# Binder recognition of a YCII-related domain

The starting design was a 74-residue minibinder with three helices, modelled against a YCII-related domain-containing protein.

Target sequence: MAEMQQWLYRIQPVRPEMLTDGPTPEEASITEQHFEYLQELMGKGIVIMAGRTQNTGYSSFGIIVFKAENEDAARAIMHNDPAIRQRQFRAELFPYRIALLEPGNV

Starting binder: DLPRLLRYARAYLRWAPGALFNGGPRPSPRALANMERTIEALMRQLSAHPDDPEARRVLRAYRRVYRELRRRRR

This is the structural model for those sequences.
């Protein structure tokens, strides 16, 4: 009975001015590709949630919580993200566990 | 080229000035100044394609956003 593992990657902009000063048009285009990638994965049951902090300082970050068979698969999902592949975001991958989730509270 | 310009201009309109229309966090004065300069540059580029219907449509959307951005900076 093989069950998919849960993973998280945290993202932050490589250029911090993207948040403090706003994105460039090219950065906005990559952001759209990134969003479309996550929507596609969510439709396939892979991405469980995606979100970001709403502050603009250095402590800001986004997270993507998702399923993958193993670490190599999880790393491939992270590196295929257009914003990571095009070096707009740096990212770090973590094994993860959803301890509590209540869809009705959103 | 025009396809690239349209992709960038539509994406920028969606993701950069969202706070102006979506009720998100208020952009800083620095972010507003950068947005104004970027919008002005994109409007100039779009105006160079007066016969393209999509460029005209995007330019009209940009004019509306530009008016709102200028109002907020006053």
């Amino acid at each position: 009975m093989a069950e998919m593992q849960q993973w998280l990657y945290r993202i932050q902009p490589v250029r911090p001015e993207m948040l403090t000063d706003g994105p460039t048009p090219e950065e906005a285009s990559i952001t759209e590709q990134h969003f479309e990638y996550l929507q596609e994965l969510m439709g396939k049951g892979i991405v469980i949630m995606a979100g970001r902090t709403q502050n603009t300082g250095y402590s800001s970050f986004g997270i993507i919580v998702f399923k993958a068979e193993n670490e190599d698969a999880a790393r491939a999902i992270m590196h295929n993200d257009p914003a990571i592949r095009q070096r707009q975001f740096r990212a770090e991958l973590f094994p993860y566990r959803i301890a509590l989730l209540e869809p009705g509270n959103v | 080229d025009l396809p690239r310009l349209l992709r960038y201009a539509r994406a920028y309109l969606r993701w950069a000035p969202g706070a102006l229309f979506n009720g998100g966090p208020r952009p800083s004065p620095r972010a507003l100044a950068n947005m104004e300069r970027t919008i002005e540059a994109l409007m100039r580029q779009l105006s160079a394609h007066p016969d393209d219907p999509e460029a005209r449509r995007v330019l009209r959307a940009y004019r509306r956003v530009y008016r709102e951005l200028r109002r907020r900076r006053r």

The binder's first helix lay along a target helix, with binder Y8, A11, Y12, W15 and A16 covering a stretch from target P23 to F35. From the second helix, R30 and A31 met target D21, while T38 and L42 rested against target P25. In the loop between these helices, binder S28 hydrogen-bonded to the backbone of target T20, and binder P25 touched target Q54.

All structures and binding effects here are computed estimates that only experiments could confirm. Each variant was made from the best design so far, called the parent, and compared with it.

## 1. Positions 22, 31 and 53

The binder's edits were N to F at position 22, A to M at position 31 and P to A at position 53. Only A31 had a steady contact, with target D21. Computed binding went down sharply, and no reliable placement emerged. The loss could not be assigned to any single edit.

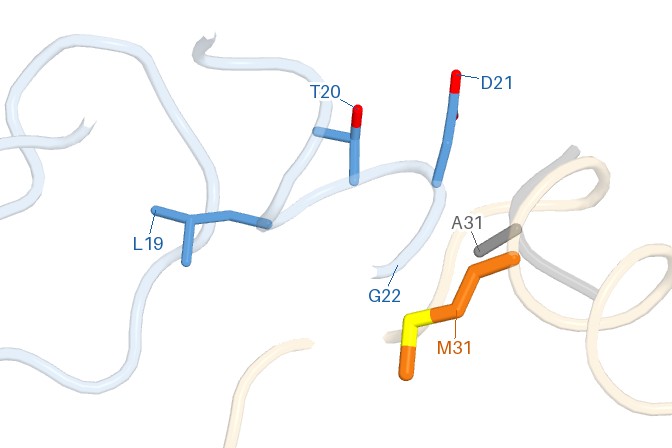
A to M at position 31 beside target L19 to G22, with the old side chain gray, the new one orange and target residues blue. Throughout, dashed lines are the polar contacts of just the one model drawn; the text counts only contacts that most of the models share.

## 2. Positions 31 and 38

Two edits fell in the second helix: A to N at position 31, against target D21, and T to V at position 38, against target P25. Computed binding fell steeply, leaving the pose uncertain. Asparagine and valine are both relatively poor helix formers, which may have unsettled this segment.

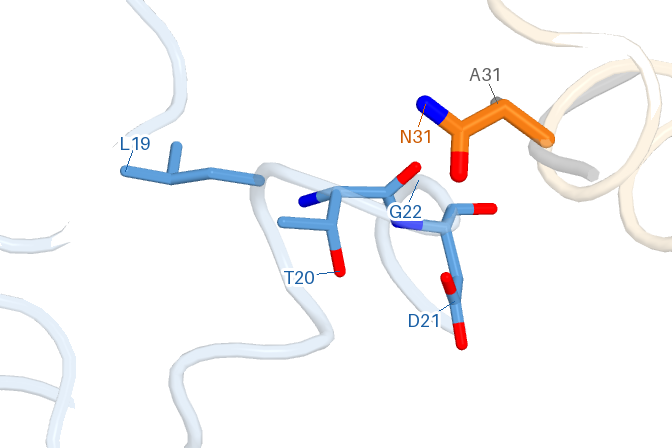
A to N at position 31, laid onto the parent's pose near target L19 to G22.

## 3. Positions 14, 25 and 28

This variant combined R to Y at position 14, P to A at position 25 and S to V at position 28. The old residues had, respectively, grazed target E32, touched target Q54 and hydrogen-bonded to target T20. A large drop in computed binding followed, with no dependable pose. Losing a positive charge near E32 or the serine hydroxyl could have contributed.

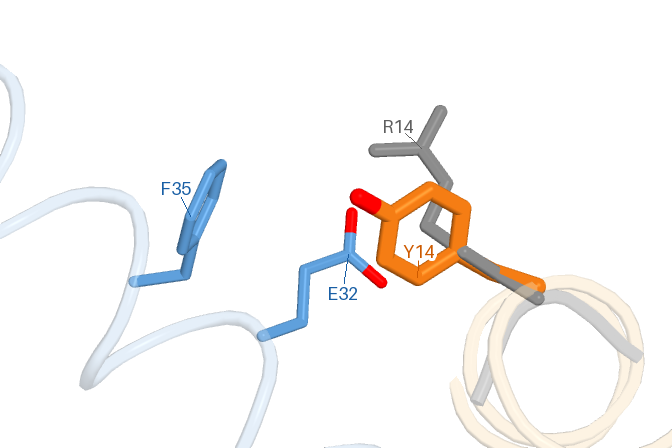
R to Y at position 14, laid onto the parent's pose near target E32 and F35.

## 4. Positions 11 and 12

The edits were A to T at position 11 and Y to W at position 12. Binder A11 had sat against target A28 and S29, and Y12 against target T24, P25 and A28. Computed binding went far down, and the binder could not be placed reliably. Both replacements were larger, possibly crowding a close fit between helices.

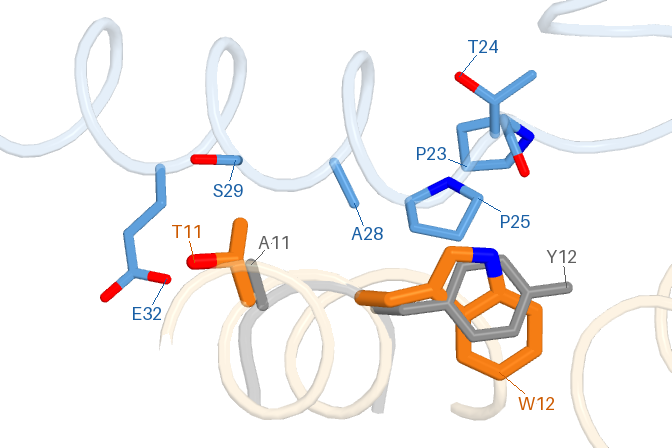
A to T at position 11 and Y to W at position 12, laid onto the parent's pose near target P25, A28 and S29.

## 5. Position 31

The sole edit was A to M at position 31, beside target D21. Computed binding went up, and this variant became the parent. M31 still touched D21, while binder W15 traded target A28, T31 and E32 for G22 and P23. The long, flexible methionine probably fitted against the target's turn better than alanine. In hindsight, variant 1 had suffered from one or both of its other edits.

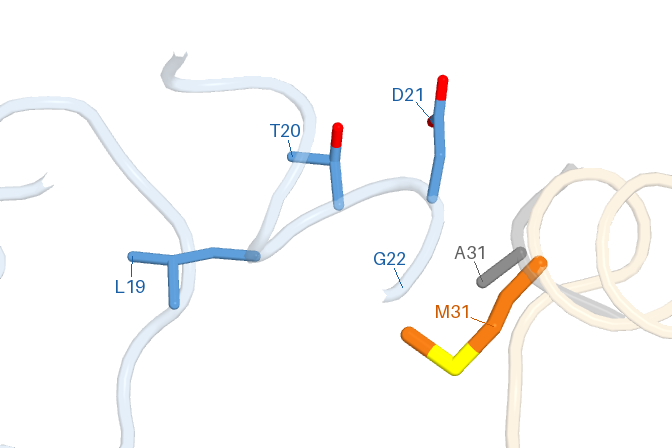
A to M at position 31 beside target L19, T20, D21 and G22.

## 6. Positions 8 and 57

Y to D at position 8 came with R to E at position 57. Binder Y8 had contacted target P25, E26 and S29, whereas R57 had no steady partner. Computed binding rose, and both edits were carried forward. D8 kept P25 and E26, and binder R7 gained a hydrogen bond to S29. Removing the ring may have made room for that bond, offsetting the cost of an acid near E26, although neither edit was tested alone.

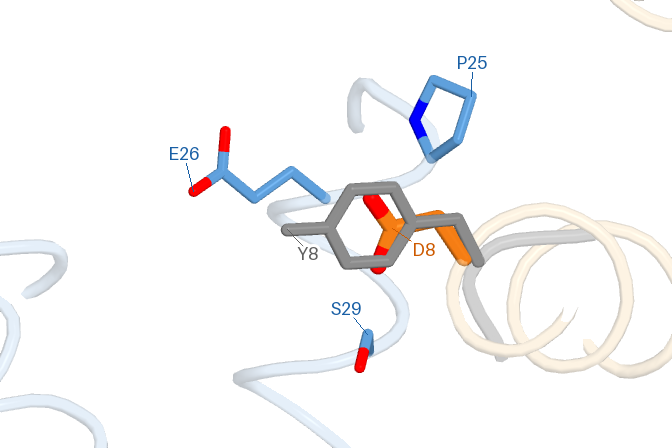
Y to D at position 8 beside target P25, E26 and S29.

## 7. Positions 4 and 30

The edits, R to Y at position 4 and R to K at position 30, replaced arginines that formed salt bridges with target E26 and D21, respectively. Computed binding went down. K30 kept its bridge, but Y4 found no steady partner, and binder N34 lost a hydrogen bond to the D21 backbone. Either lost interaction could explain the decline.

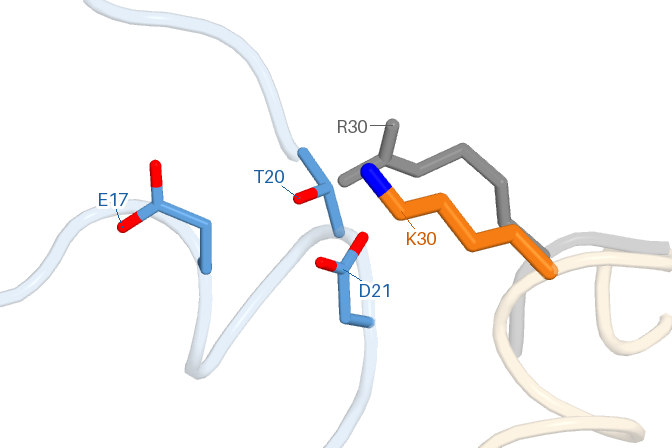
R to K at position 30 beside target E17, T20 and D21.

## 8. Positions 11, 12 and 14

This variant carried A to F at position 11, Y to W at position 12 and R to Q at position 14. Binder A11 and Y12 had flanked target A28, and R14 by now formed a salt bridge with target E32. Computed binding dropped heavily, with no trustworthy pose. Crowding was again plausible, and glutamine could not supply the charge that E32 had paired with.

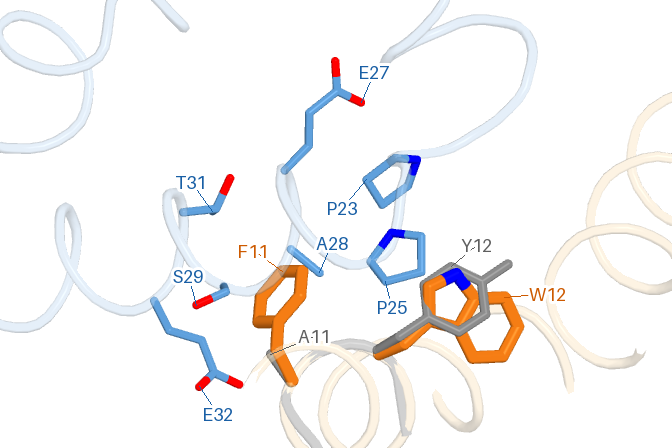
A to F at position 11 and Y to W at position 12, laid onto the parent's pose near target P25, A28 and S29.

## 9. Positions 7, 8 and 11

The edits were R to L at position 7, D to M at position 8 and A to I at position 11. Binder R7 had hydrogen-bonded to target S29, D8 had touched target P25 and E26, and A11 had met target A28 and S29. Computed binding went down by a wide margin, and the placement became unreliable. Leucine's side chain cannot hydrogen-bond, and isoleucine may have been too bulky for the alanine's space.

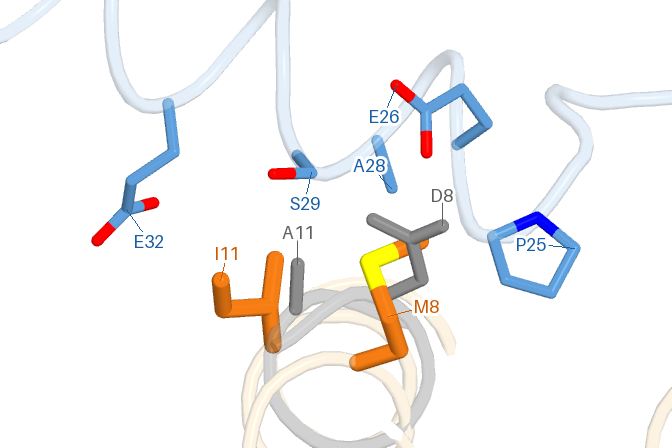
D to M at position 8 and A to I at position 11 near target P25, E26, A28 and S29.

## 10. Positions 7, 14 and 31

R to K at position 7 was joined by R to P at position 14 and M to Y at position 31. The old residues had engaged target S29, E32 and D21, respectively. The result was a steep fall in computed binding.

K7 only brushed target S29 and Q33, P14 had no steady contact, and Y31 touched target D21 and G22. Neighbouring contacts shifted, and binder N34 lost its hydrogen bond. Proline, which removed a salt bridge and tends to disrupt helices, was a likely contributor.

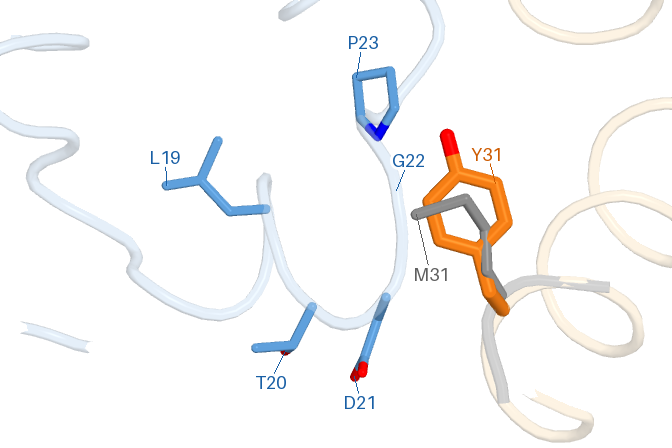
M to Y at position 31 beside target L19 to P23.

## 11. Position 53

The single edit, P to A at position 53, changed a third-helix residue with no steady target contact. Computed binding went down sharply, and no reliable pose remained. The contacts offered no explanation, but proline often suits the start of a helix and may have supported the fold. This edit might also account for the loss in variant 1.

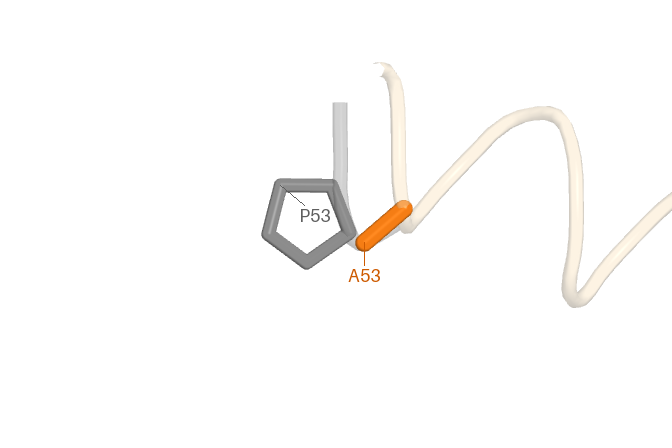
P to A at position 53, laid onto the parent's pose, with no target residue close enough to draw.

## 12. Positions 48 and 52

A to R at position 48 and D to S at position 52 altered the end of the second helix and the following loop, both clear of the target. Computed binding was essentially unchanged, and the parent was kept. Neither new residue reached the target, and the added positive charge brought no evident benefit here.

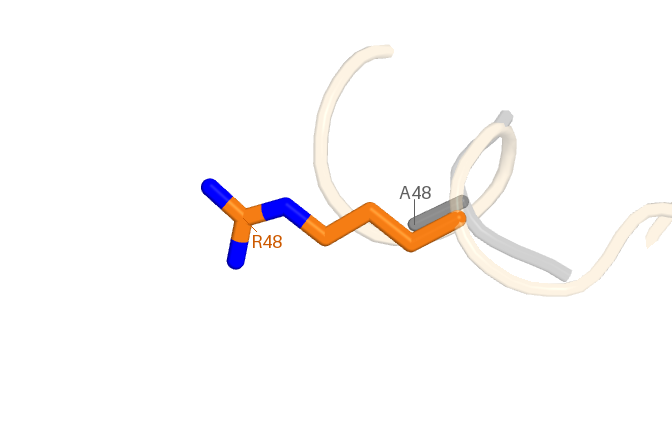
A to R at position 48, with no target residue close enough to draw.

## 13. Positions 19 and 38

The edits were A to T at position 19, which had no steady contact, and T to I at position 38, which rested on target P25. Computed binding held about level, so the parent stayed. T19 made no steady contact, and I38 still met P25. The hydroxyl at position 38 therefore seemed dispensable, as expected against a nonpolar proline ring.

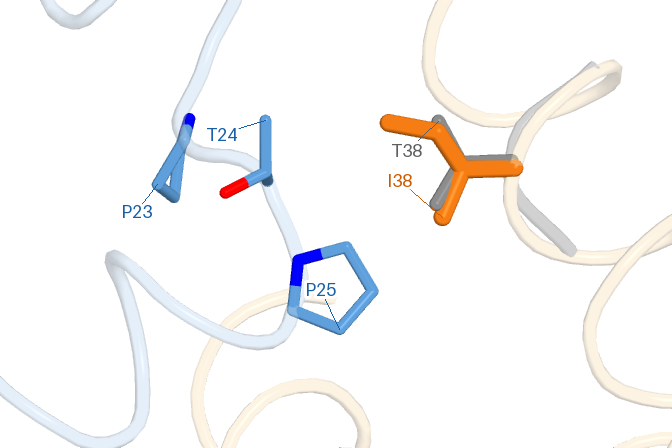
T to I at position 38 beside target P23, T24 and P25.

## 14. Positions 53 and 62

P to A at position 53 was paired with Y to A at position 62. Neither third-helix residue had steadily touched the target. Computed binding again fell far, with an uncertain pose. The proline edit had done as much alone, so little could be learned about Y62.

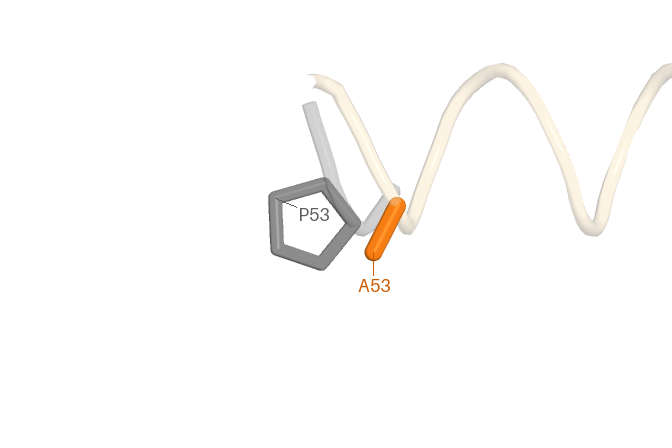
P to A at position 53, laid onto the parent's pose, with no target residue near enough to show.

## 15. Positions 25, 54 and 73

The binder received P to R at position 25, E to G at position 54 and R to M at position 73. None of these positions had a steady target contact in the parent. Computed binding went up, and all three edits passed into the new parent. The new residues made no steady contacts either, leaving the gain unexplained. A more positive charge may have suited the acidic site, or the binder's shape may have adjusted.

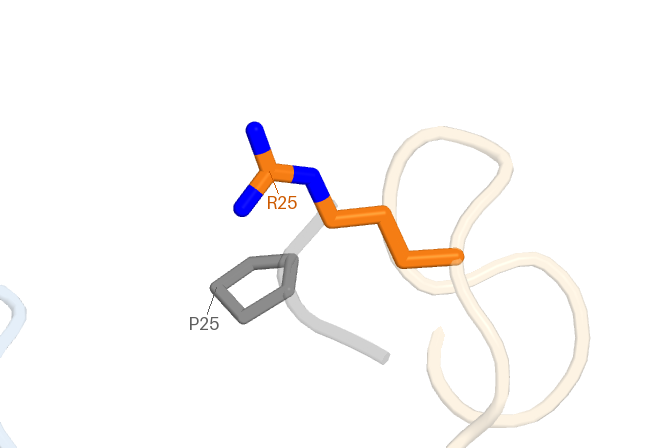
P to R at position 25, with the old binder laid onto the new pose and no target residue close enough to draw.

## 16. Positions 1, 3 and 61

The edits were D to S at position 1, P to A at position 3 and A to E at position 61, all without steady target contacts. Computed binding declined. The replacements also stayed clear of the target, but binder M31 lost a contact it had acquired with target G22, suggesting an indirect shift in fit.

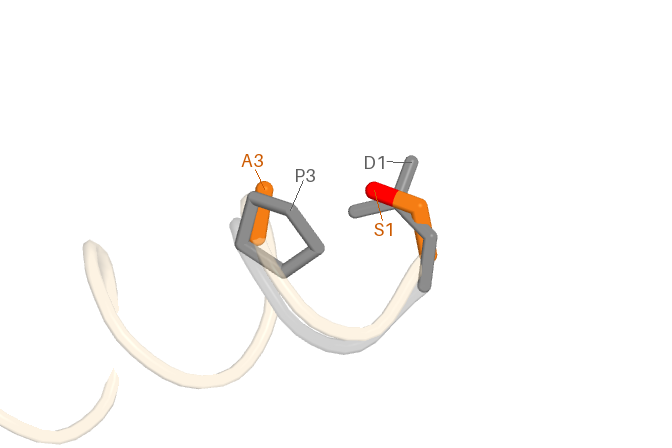
D to S at position 1 and P to A at position 3, with no target residue close enough to draw.

## 17. Positions 19 and 22

A to T at position 19 returned alongside N to Y at position 22. Neither old residue had a steady target partner. Computed binding went down greatly. The new residues had none either, while binder D8 exchanged its contact with target E26 for a hydrogen bond to target S29. Because T19 had been tolerated in variant 13, suspicion fell on the loss of N22, which may help shape the binder's loop.

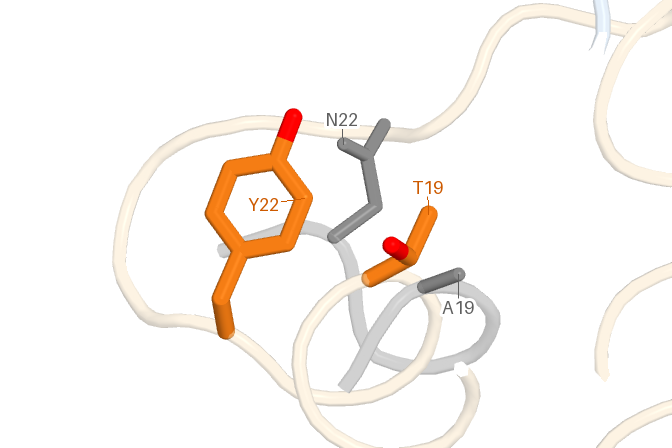
A to T at position 19 and N to Y at position 22, with no target residue close enough to draw.

## 18. Positions 4, 28 and 30

This variant combined R to K at position 4, S to G at position 28 and R to E at position 30. Binder R4 and S28 had only skimmed target E26 and T20, while R30 had formed a salt bridge with target D21. There was a large fall in computed binding. None of the replacements held a steady contact, and binder N34 no longer rested against D21. Repulsion between the new glutamate and D21 was the simplest explanation, though it was not isolated.

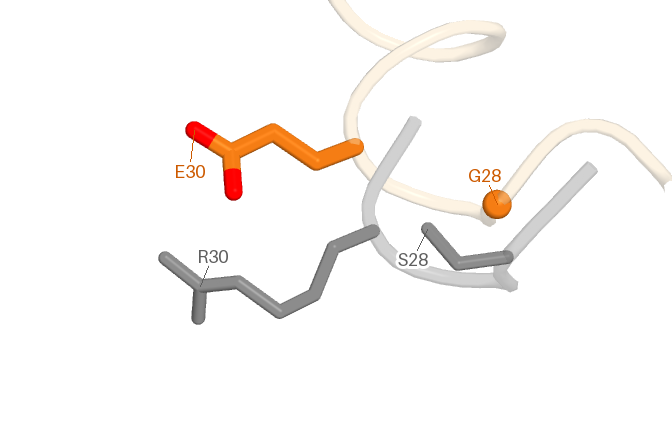
S to G at position 28 and R to E at position 30, with the old binder laid onto the new pose and no target residue close enough to draw.

## 19. Positions 63 and 65

R to Q at position 63 and V to L at position 65 changed third-helix residues that lacked steady target contacts. Computed binding went down steeply. Neither replacement engaged the target, so the contacts did not explain the loss. Altered packing within the binder was one possibility.

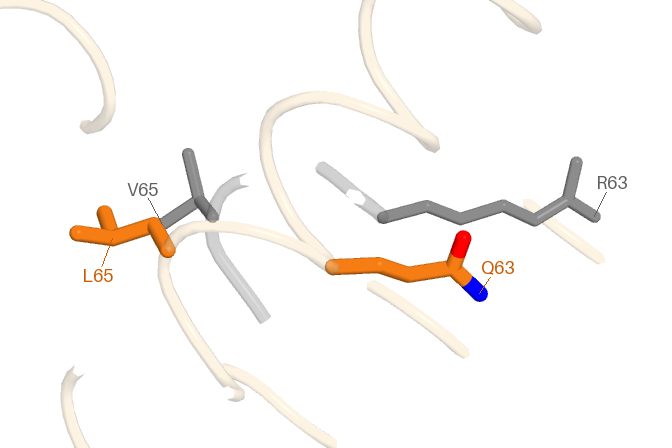
R to Q at position 63 and V to L at position 65, with no target residue close enough to draw.

## The final design and what the target favors

Variant 15 was the best overall, with computed binding far above the start and a confidently predicted interface. It carried Y to D at position 8, P to R at position 25, A to M at position 31, E to G at position 54, R to E at position 57 and R to M at position 73.

Final binder: DLPRLLRDARAYLRWAPGALFNGGRRPSPRMLANMERTIEALMRQLSAHPDDPGAREVLRAYRRVYRELRRRMR

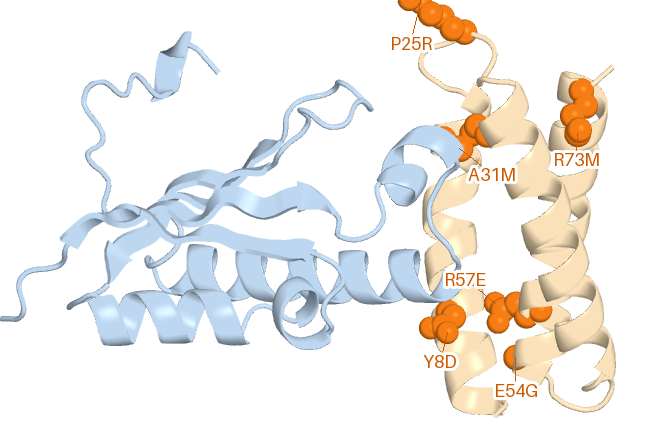
The final complex, with the target pale blue, the binder pale orange and side chains that differ from the start as orange spheres.

The predictions favored a binder that covered the target's turn at D21 to P25 and the helix beyond it. Target D21 was met by a positive charge at binder position 30, a flexible nonpolar methionine at 31 and a hydrogen bond from N34 to its backbone. Only the methionine's benefit was isolated. Binder W15 covered target G22 and P23, while Y12, T38 and L42 surrounded target P25, with isoleucine also tolerated at 38. Along the target helix, the favored arrangement was a short side chain at binder position 8, a small alanine at 11, and arginines at 7 and 14 reaching target S29 and E32.

The predictions argued against extra bulk at binder positions 11 and 12, an acid at 30 and loss of the charge at 14, although each came with other edits. Away from the interface, they favored keeping P53 and, less certainly, N22 and the R63 and V65 pair, which may hold the binding residues in place.